# ACT domain-containing protein: an antibody Fv at the strand face

## Starting design and how it sits

The target is an ACT domain-containing protein from Actinomycetota; the sequence here may be one domain of a longer protein. ACT domains are small folds that often serve as regulatory, ligand-binding modules.

Target sequence: MKVKQLTVFLENRSGRLAEVADILGRADINIRGFSTTEAAEYGILRLILTDPERARALLHDAGFTTHFSEVLCVKVEDVPGGLAGVLAQLAGAGVSIDYLYSISFWNICFAVRDIDRAVDLLKDEVTLLTDEEVRGL

The binder is an antibody Fv, a heavy and a light variable domain.

Starting design: VH: QVQLQESGPGLVKPSETLSLTCAVSGHIIGEDDVLGWIRQPPGRGLEWIGSILEGIPPRTNPSLKSRATISVDTSKNQFSLKLNSVTAADTAVYYCARRLLPRPGFQYWGQGTLVTVSS VL: DIQLTQSPSFLSASVGDRVTIICRASQGIDNKLAWYQQKPGKAPKLLIYAASNLQSGVPSRFSGSGSGTEFTLTISSLQPEDFATYYCQQNKELPLTFGQGTKVEIK

Co-folded model of the target and the binder:
């Protein structure tokens, strides 16, 4: 119920995002979802991928700094109020959210404090995807 | 009630290394925490020394010519500054600070510690 | 490096006055500007982030505006506790830089 996220740090941001996308595309690695955050110190690209281990190896060989972390991926119904309902469940369970982003239009990834505790609190309250399910979207 | 507190020697001799630690309480250092060091010479303005995100190489002010090293110790929930080869120009109040991405601006600051560089 | 120039560097005003401080950047910084208040012997306190967003716990008499190269901090009705030095800070590119400060004294 924990999903592997690949984080890529982008220095000298011009053109580096496109380079990452090109490397992954040439390697036939699908991007299930992504998020970008820009700060003066760092460009941060967060990726949910079909093959994150191979992606990291390729990006490392291309000179990128990368890091794995774990996130929750929650199924959200594509209806009015669907996201609001899931956010209310996380809030009611006392789950602290660091950031979130959408992957495929039915699912939202959440970076949370104390992910193992969050899984225990949420597994019966929301639909958590497994890492294998996310890769196979 | 997140709190940051600087600690370290208040007096450092020229050519030696200034070493400071910032203890973070009320919050566990996480992926979105940009941890910074800023200094202020007495009666003068603010100068950014550098920033670090846990697990990533730090960024430092080029004006310090690579004299600054910033690190995080997640086991102690602390981060540190080392500034080598100090001179009188490095005399300042040193602040540690925390910024939560993606917001521009440091939301949390330590109280500051004066470091005097003198023979 | 992006230079930030504040004007005025010093002002004296009465309680109740509307106070305006300008920060001008040497090149465009979008909305990536913060404003801080610093009282003597204390650390800076964040007032405004992203040019116009009021930080939690900051009184509504403080406001920020501007984008690109010119930014304004406004105190709509100056209070005795607003006696301080104010700094702008850009977060568009490294090194992060601060304005030289504006000292506000109450008459």
């Amino acid at each position: 119920m924990k999903v592997k996220q690949l984080t890529v740090f982008l220095e000298n941001r011009s053109g580096r995002l496109a380079e990452v996308a090109d490397i992954l595309g040439r390697a036939d690695i699908n991007i299930r979802g992504f998020s970008t955050t820009e700060a003066a110190e760092y460009g941060i690209l967060r990726l949910i991928l079909t093959d994150p281990e191979r992606a990291r190896a390729l990006l490392h060989d291309a000179g990128f700094t990368t890091h794995f972390s774990e996130v929750l991926c929650v199924k959200v119904e594509d209806v009015p109020g669907g996201l609001a309902g899931v956010l209310a469940q996380l809030a009611g369970a006392g789950v602290s959210i660091d950031y979130l982003y959408s992957i495929s239009f039915w699912n939202i990834c959440f970076a949370v404090r104390d992910i193992d505790r969050a899984v225990d609190l949420l597994k019966d309250e929301v639909t958590l995807l497994t890492d294998e399910e996310v890769r196979g979207l | 009630q997140v709190q940051l507190q600087e600690s370290g020697p208040g007096l450092v001799k020229p050519s030696e290394t200034l070493s400071l630690t910032c203890a973070v309480s009320g919050h566990i250092i996480g992926e979105d925490d940009v941890l910074g060091w800023i200094r202020q010479p007495p009666g003068r303005g603010l100068e950014w020394i550098g920033s670090i995100l846990e697990g990533i190489p730090p960024r430092t002010n080029p004006s310090l010519k690579s004299r600054a090293t910033i690190s995080v110790d997640t086991s102690k929930n602390q981060f540190s500054l080392k500034l080598n080869s100090v001179t009188a120009a490095d005399t300042a109040v040193y602040y540690c600070a925390r910024r939560l991405l993606p917001r521009p601006g440091f939301q949390y600051w330590g109280q500051g510690t004066l470091v005097t560089v003198s023979s | 490096d992006i230079q930030l120039t504040q004007s005025p560097s010093f002002l004296s005003a009465s309680v109740g006055d509307r106070v305006t401080i300008i920060c001008r950047a040497s090149q465009g910084i979008d909305n990536k500007l913060a404003w801080y208040q610093q009282k003597p012997g204390k650390a800076p306190k964040l007032l405004i982030y992203a040019a116009s967003n009021l930080q939690s716990g900051v009184p509504s008499r403080f406001s920020g505006s501007g984008s690109g190269t010119e930014f304004t901090l406004t105190i709509s009705s100056l209070q005795p506790e607003d006696f301080a030095t104010y700094y702008c800070q850009q977060n568009k590119e490294l090194p992060l830089t601060f304005g030289q400060g504006t000292k506000v004294e109450i008459k």

Everything said here about structure or binding comes from computed predictions; nothing has been measured. Residues are numbered sequentially along each chain, not by an antibody scheme.

The heavy chain does most of the work. In its first loop, heavy Glu31 hydrogen-bonds to target Tyr99, and heavy Asp32 forms a salt bridge with target Arg46. In the second loop, heavy Leu53 and Ile56 lie against target Tyr42, with Ile56 also reaching Phe9, while heavy Ser51 and Arg59 engage target Glu41. Heavy Arg99, in the third loop, pairs with the same Glu41. The light chain adds Leu94, which rests on target Ala40 and Glu41.

Each design below changes the reference, meaning the best design so far.

## Heavy first loop, with the third loop at Glu41

The first design carries heavy E31D. It is predicted to match the reference, which stays unchanged. Glu31 hydrogen-bonds to target Tyr99; Asp31 keeps that bond, lies against the ring and adds a salt bridge to target Arg46. The edit shortens the side chain but preserves its negative charge, which may be why little changes overall.

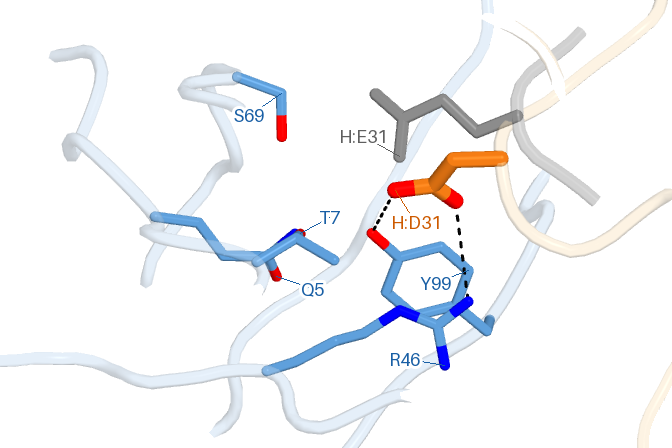
Heavy E31D, with the old side chain in gray, the new one in orange and target residues Gln5, Thr7, Arg46, Ser69 and Tyr99 in blue. In every panel, a dashed line is a polar contact in that particular model; the text counts only contacts that most of the models share.

The next design joins heavy D32N + R99H. The predicted consequence for complex formation is a gain, and both edits enter the reference. Asp32's salt bridge with target Arg46 becomes a hydrogen bond from Asn32, and Arg99's salt bridge with target Glu41 becomes one from His99. Heavy Glu31 also picks up target Ser69. Losing two salt bridges doesn't explain a gain, but it suggests that polar side chains can serve here without full charge pairing. The two edits can't be credited separately.

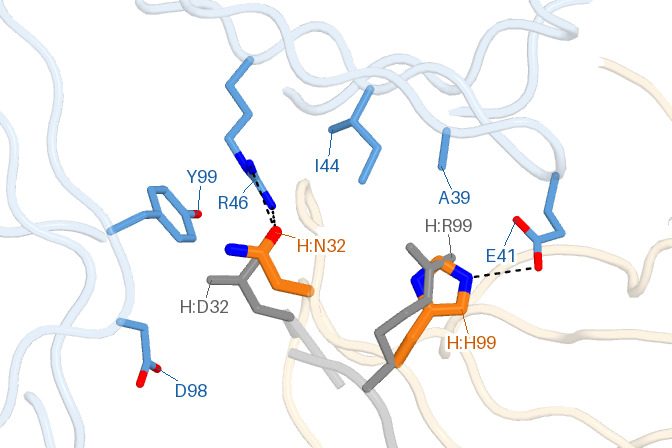
Heavy D32N + R99H beside target Ala39, Glu41, Ile44, Arg46, Asp98 and Tyr99.

The following design has heavy I28S, at the start of the first loop. Predicted binding stays put, and the reference is kept. Both Ile28 and Ser28 hydrogen-bond to target Arg113 through their backbone, so the contact probably depends little on the side chain.

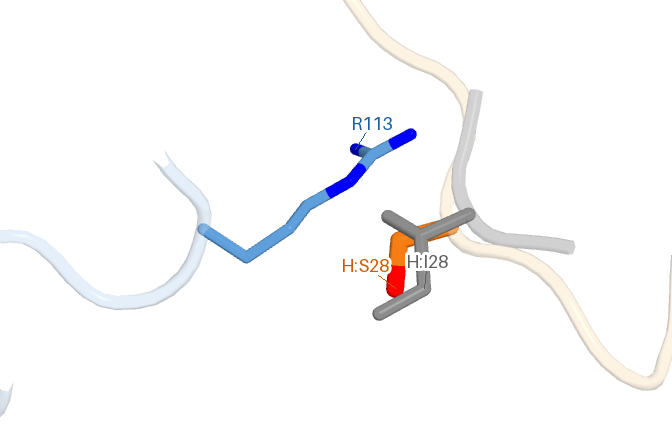
Heavy I28S near target Arg113.

Another design pairs heavy N32D + S51I. Together, the edits appear to disfavor binding strongly in the predictions, and the reference stands. In the reference, Asn32 hydrogen-bonds to target Arg46, and Ser51 bonds to and lies against target Glu41. The model of the edited design settles on no dependable placement, so its new contacts can't be read. One plausible factor is that isoleucine cannot replace serine's side-chain hydrogen bond, but the pair leaves the blame open.

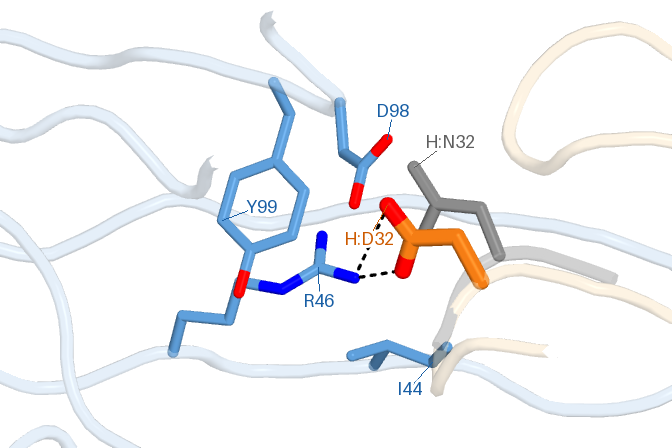
Heavy N32D near target Ile44, Arg46, Asp98 and Tyr99.

## Heavy second loop over Tyr42

This design combines heavy I52F + L53Q. According to the structural model, it binds the target far less well than the reference, which remains in place. Ile52 only grazes target Tyr42, whereas Leu53 sits against Phe9, Tyr42 and Ile44. With the edits, the pose is too uncertain to interpret. Polar glutamine is a likely poor fit for that greasy patch, though the bulkier Phe52 could also contribute.

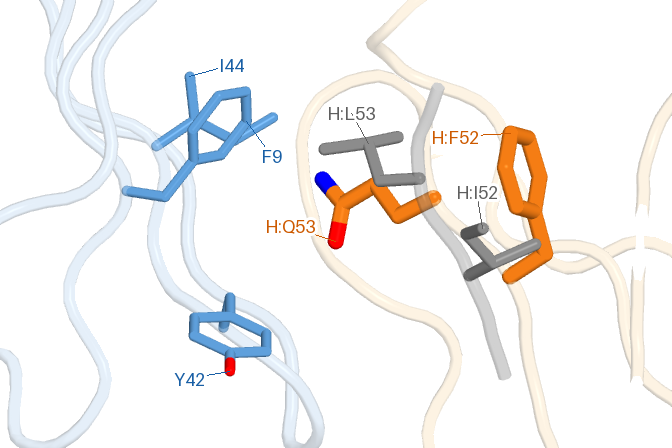
Heavy I52F + L53Q with target Phe9, Tyr42 and Ile44.

## Heavy first loop and light third loop

Here heavy N32S is joined to light L94S. The complex is predicted to form less readily, and neither edit is kept. Asn32's hydrogen bond to target Arg46 gives way to one from Ser32 to the backbone of target Asp98. Light Leu94 loses its packing on Ala40 and Glu41, leaving a backbone hydrogen bond to Ala40. New contacts elsewhere, including heavy Ile56 on target Ile44, don't make up the difference. Serine offers less nonpolar surface than leucine, a plausible cost, but the edits aren't separated.

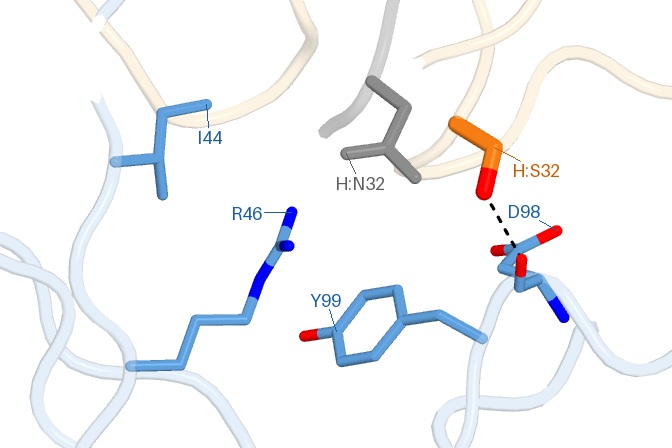
Heavy N32S near target Ile44, Arg46, Asp98 and Tyr99.

Heavy E31D returns, now beside Asn32 and His99. The resulting binder is predicted to outbind the reference and replaces it. Glu31 hydrogen-bonds to target Ser69 and Tyr99; Asp31 keeps both, lies against Tyr99 and adds a backbone hydrogen bond to Arg46. The shorter acid seems to suit this setting better, whereas the same edit made no clear difference beside Asp32 and Arg99. Its value probably depends on its neighbors.

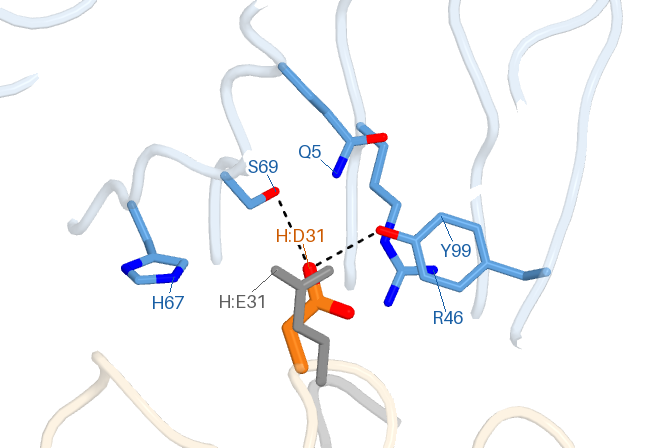
Heavy E31D with target Gln5, Arg46, His67, Ser69 and Tyr99.

The next design carries light L96F. Its predicted consequence for complex formation is no clear difference, so Leu96 stays in the reference. Leu96 only skims target Ala40 and Glu41, while Phe96 lies firmly against both. The larger ring gains contact, but that extra surface evidently adds little in the prediction.

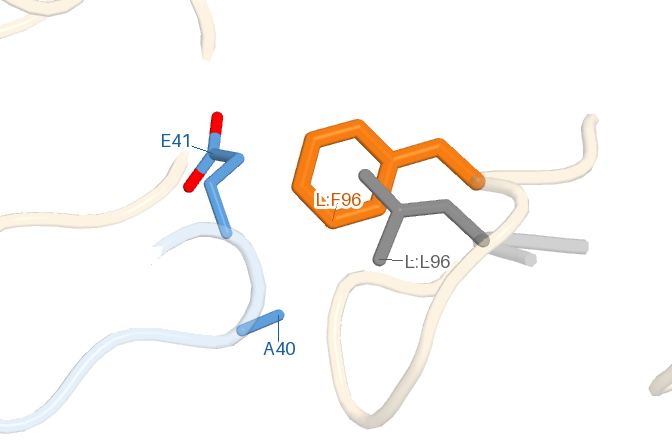
Light L96F near target Ala40 and Glu41.

## Outer edge of the heavy second loop

This design pairs heavy P57R + light E93D. Predicted binding stays put, and the reference keeps its original residues. Pro57 has a backbone hydrogen bond to target Tyr42. Arg57 retains it and adds a salt bridge to Glu11, a hydrogen bond to Thr65 and packing on Phe9. Light residue 93 stays at the fringe of Ala40 in either form. The added contacts bring no visible net benefit, and the model gives no clear reason.

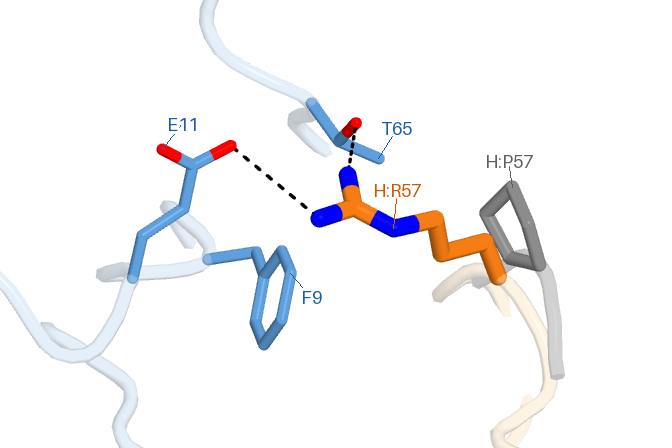
Heavy P57R with target Phe9, Glu11 and Thr65.

A single edit follows: heavy E54L. Taken on its own, it appears to favor binding in the predictions, and it joins the reference. Both Glu54 and Leu54 make only glancing contact with target His67, so the local contact doesn't account for the gain. Nearby, heavy Val34 now packs on Tyr42, Pro57 on Thr65 and Arg59 on Phe9. Removing a charge that has no partner may help, but that is only an inference.

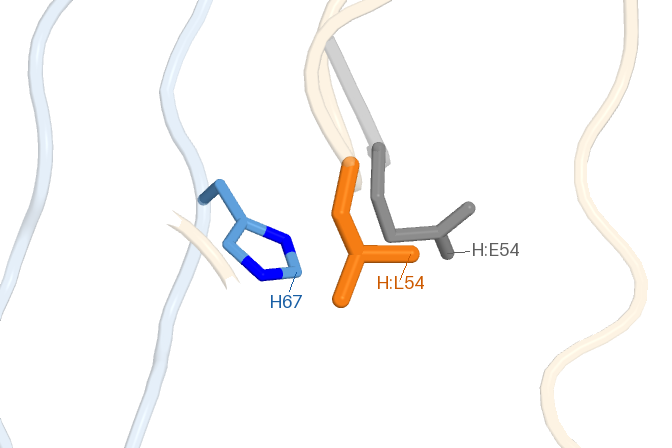
Heavy E54L near target His67.

Next come heavy I28S + I56L. According to the structural model, the pair increases binding to the target, and both edits enter the reference. Ile28 touches target Asp114, while Ser28 instead makes a backbone hydrogen bond to Arg113. At position 56, isoleucine and leucine both cover Phe9 and Tyr42, so the greasy character is preserved. Heavy Pro57 gains contact with Phe9, although Ser51 loses a backbone hydrogen bond to Tyr42. I28S alone made no clear difference in an earlier background, but that doesn't assign this gain to I56L.

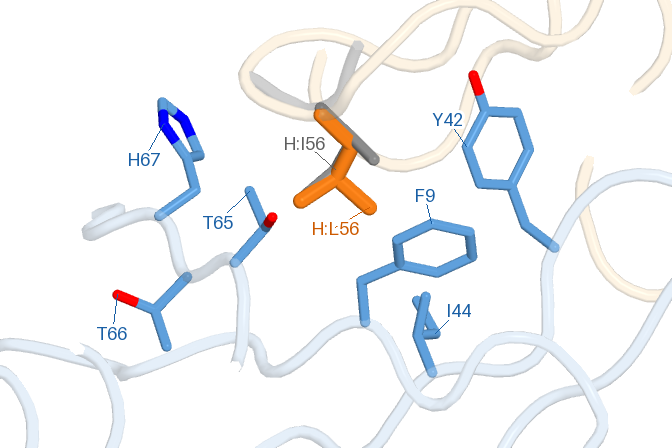
Heavy I56L with target Phe9, Tyr42, Ile44, Thr65, Thr66 and His67.

The next design has heavy N32D + L56I. Upon these edits, the complex is predicted to form far less readily, and the reference is unchanged. Asn32's hydrogen bond to target Arg46 disappears, and Asp32 sits near the like-charged Asp98. Ile56 still covers Phe9 and Tyr42 and also reaches Thr65. Charge repulsion at position 32 is a reasonable suspect, but the edits were made together.

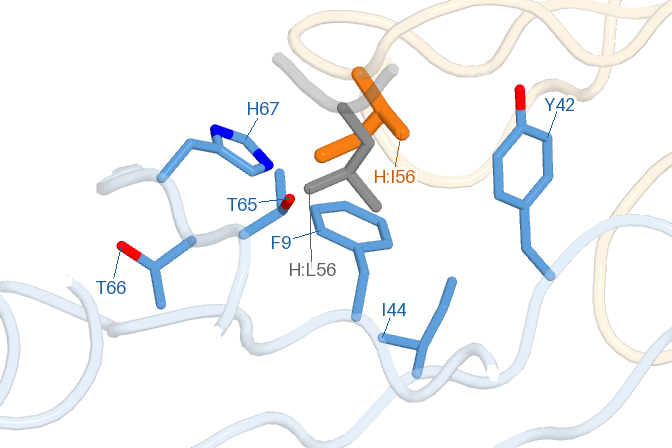
Heavy L56I with target Phe9, Tyr42, Ile44, Thr65, Thr66 and His67.

## Base of the heavy second loop

This design combines heavy I52V + F106S. The binder is predicted to match the reference, which is retained. Ile52 and Val52 both just brush target Tyr42; Phe106 skims Glu41, while Ser106 has no steady target contact. Heavy Ser51 loses its contacts with Glu41, and Leu101 leaves Ile44, yet the prediction barely moves. The edited side chains seem to be peripheral, but the contacts don't explain why those other losses cost so little.

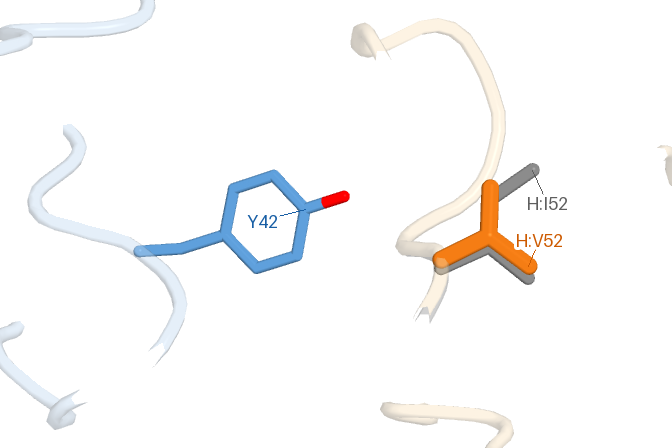
Heavy I52V near target Tyr42.

I52V appears again, this time in heavy I52V + L53D. The predicted consequence for complex formation is a large loss, and the reference stays. Leu53 packs on target Tyr42 and Ile44 and has a backbone hydrogen bond to Tyr42. The edited model gives no trustworthy pose to compare. Since I52V was tolerated alongside F106S, suspicion falls on placing a charged aspartate against a greasy patch, though the pair doesn't prove it.

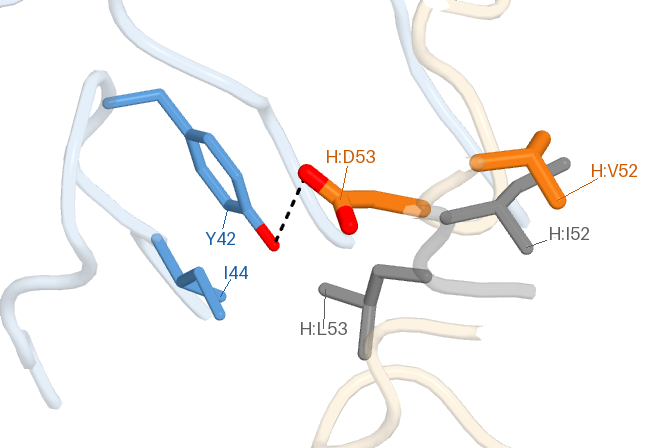
Heavy I52V + L53D with target Tyr42 and Ile44.

## Heavy third loop and the Tyr99 pocket

The following design carries heavy H99I. Predicted binding goes down, and His99 remains in the reference. His99 hydrogen-bonds to target Glu41, which Ile99 merely grazes. Heavy Asp31 also loses Gln5, Leu101 loses Ile44 and Pro102 loses Thr37. Isoleucine's side chain cannot hydrogen-bond to the acid, a likely part of the cost.

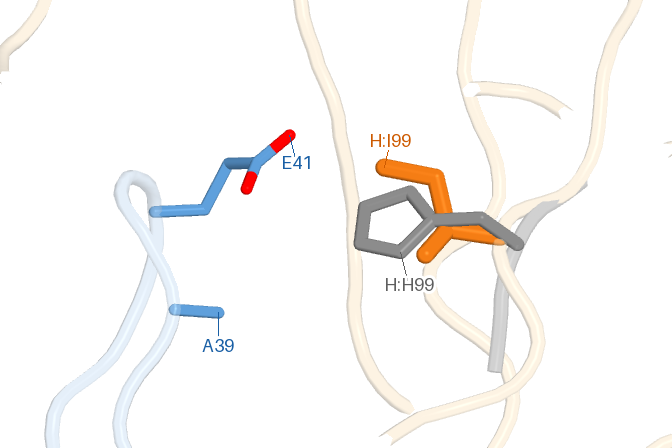
Heavy H99I near target Ala39 and Glu41.

The last design reverses position 31 and revisits the light chain: heavy D31E + light L96F. Together, the edits appear to disfavor binding in the predictions, and neither is adopted. Glu31 keeps Arg46, Ser69 and Tyr99 as hydrogen-bond partners, but loses Gln5 and the packing on Tyr99. Phe96 broadens the light-chain contact to Ala40. Since L96F made no clear difference earlier, the longer acid is the likelier source of the loss, without being isolated.

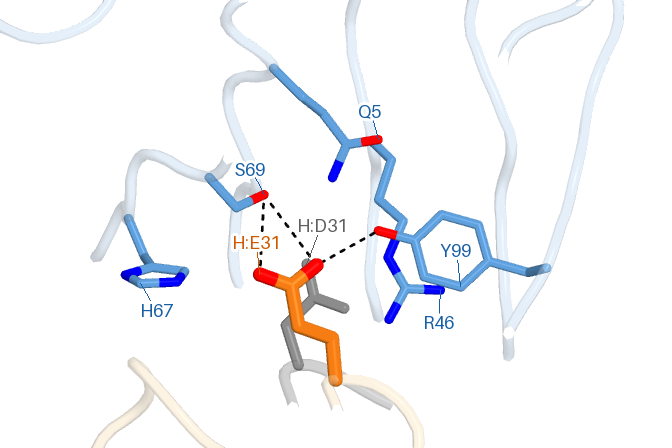
Heavy D31E with target Gln5, Arg46, His67, Ser69 and Tyr99.

## The best design and what this target wants

The best design overall is the reference that came from I28S + I56L. Relative to the start, it carries heavy I28S + E31D + D32N + E54L + I56L + R99H, and its predicted binding is far better.

Final design: VH: QVQLQESGPGLVKPSETLSLTCAVSGHSIGDNDVLGWIRQPPGRGLEWIGSILLGLPPRTNPSLKSRATISVDTSKNQFSLKLNSVTAADTAVYYCARHLLPRPGFQYWGQGTLVTVSS VL: DIQLTQSPSFLSASVGDRVTIICRASQGIDNKLAWYQQKPGKAPKLLIYAASNLQSGVPSRFSGSGSGTEFTLTISSLQPEDFATYYCQQNKELPLTFGQGTKVEIK

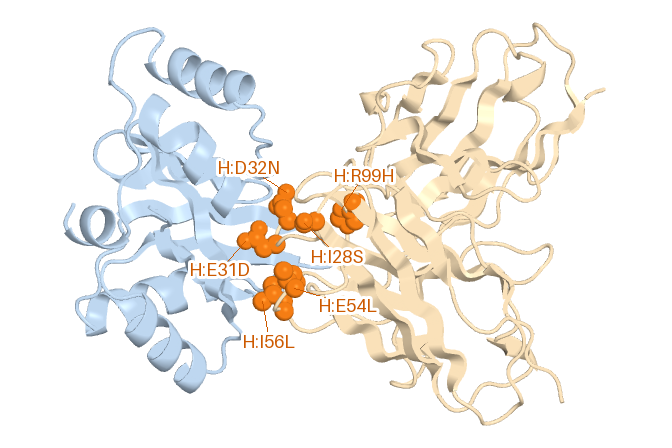
The whole final complex, with the target in pale blue, the binder in pale orange and side chains that differ from the start as orange spheres.

The predictions favor a heavy-chain-led interface. At heavy 31, they favor a short acid facing target Ser69 and Tyr99, at least beside Asn32 and His99. At heavy 32, neutral asparagine looks safest: both returns to aspartate came with large predicted losses, and serine with a smaller one, always alongside another edit.

Heavy 53 should stay greasy against Tyr42 and Ile44; both designs with a polar or charged residue there fare far worse, though each also changed position 52. Heavy 56 also suits a greasy side chain over Phe9 and Tyr42, with the choice between leucine and isoleucine unresolved. Heavy 99 needs a side chain that can hydrogen-bond to Glu41, and histidine serves well. Heavy Ser51 and light Leu94 are worth keeping, although their replacements were never tested alone.

At heavy 54, leucine is favored over glutamate despite little direct contact. Heavy 28 and light 96 look tolerant. The arginine tried at heavy 57 shows that extra contacts, even a salt bridge, need not improve predicted binding. The main things to avoid are polar or charged groups against the Tyr42 patch and a negative charge at heavy 32, near target Asp98.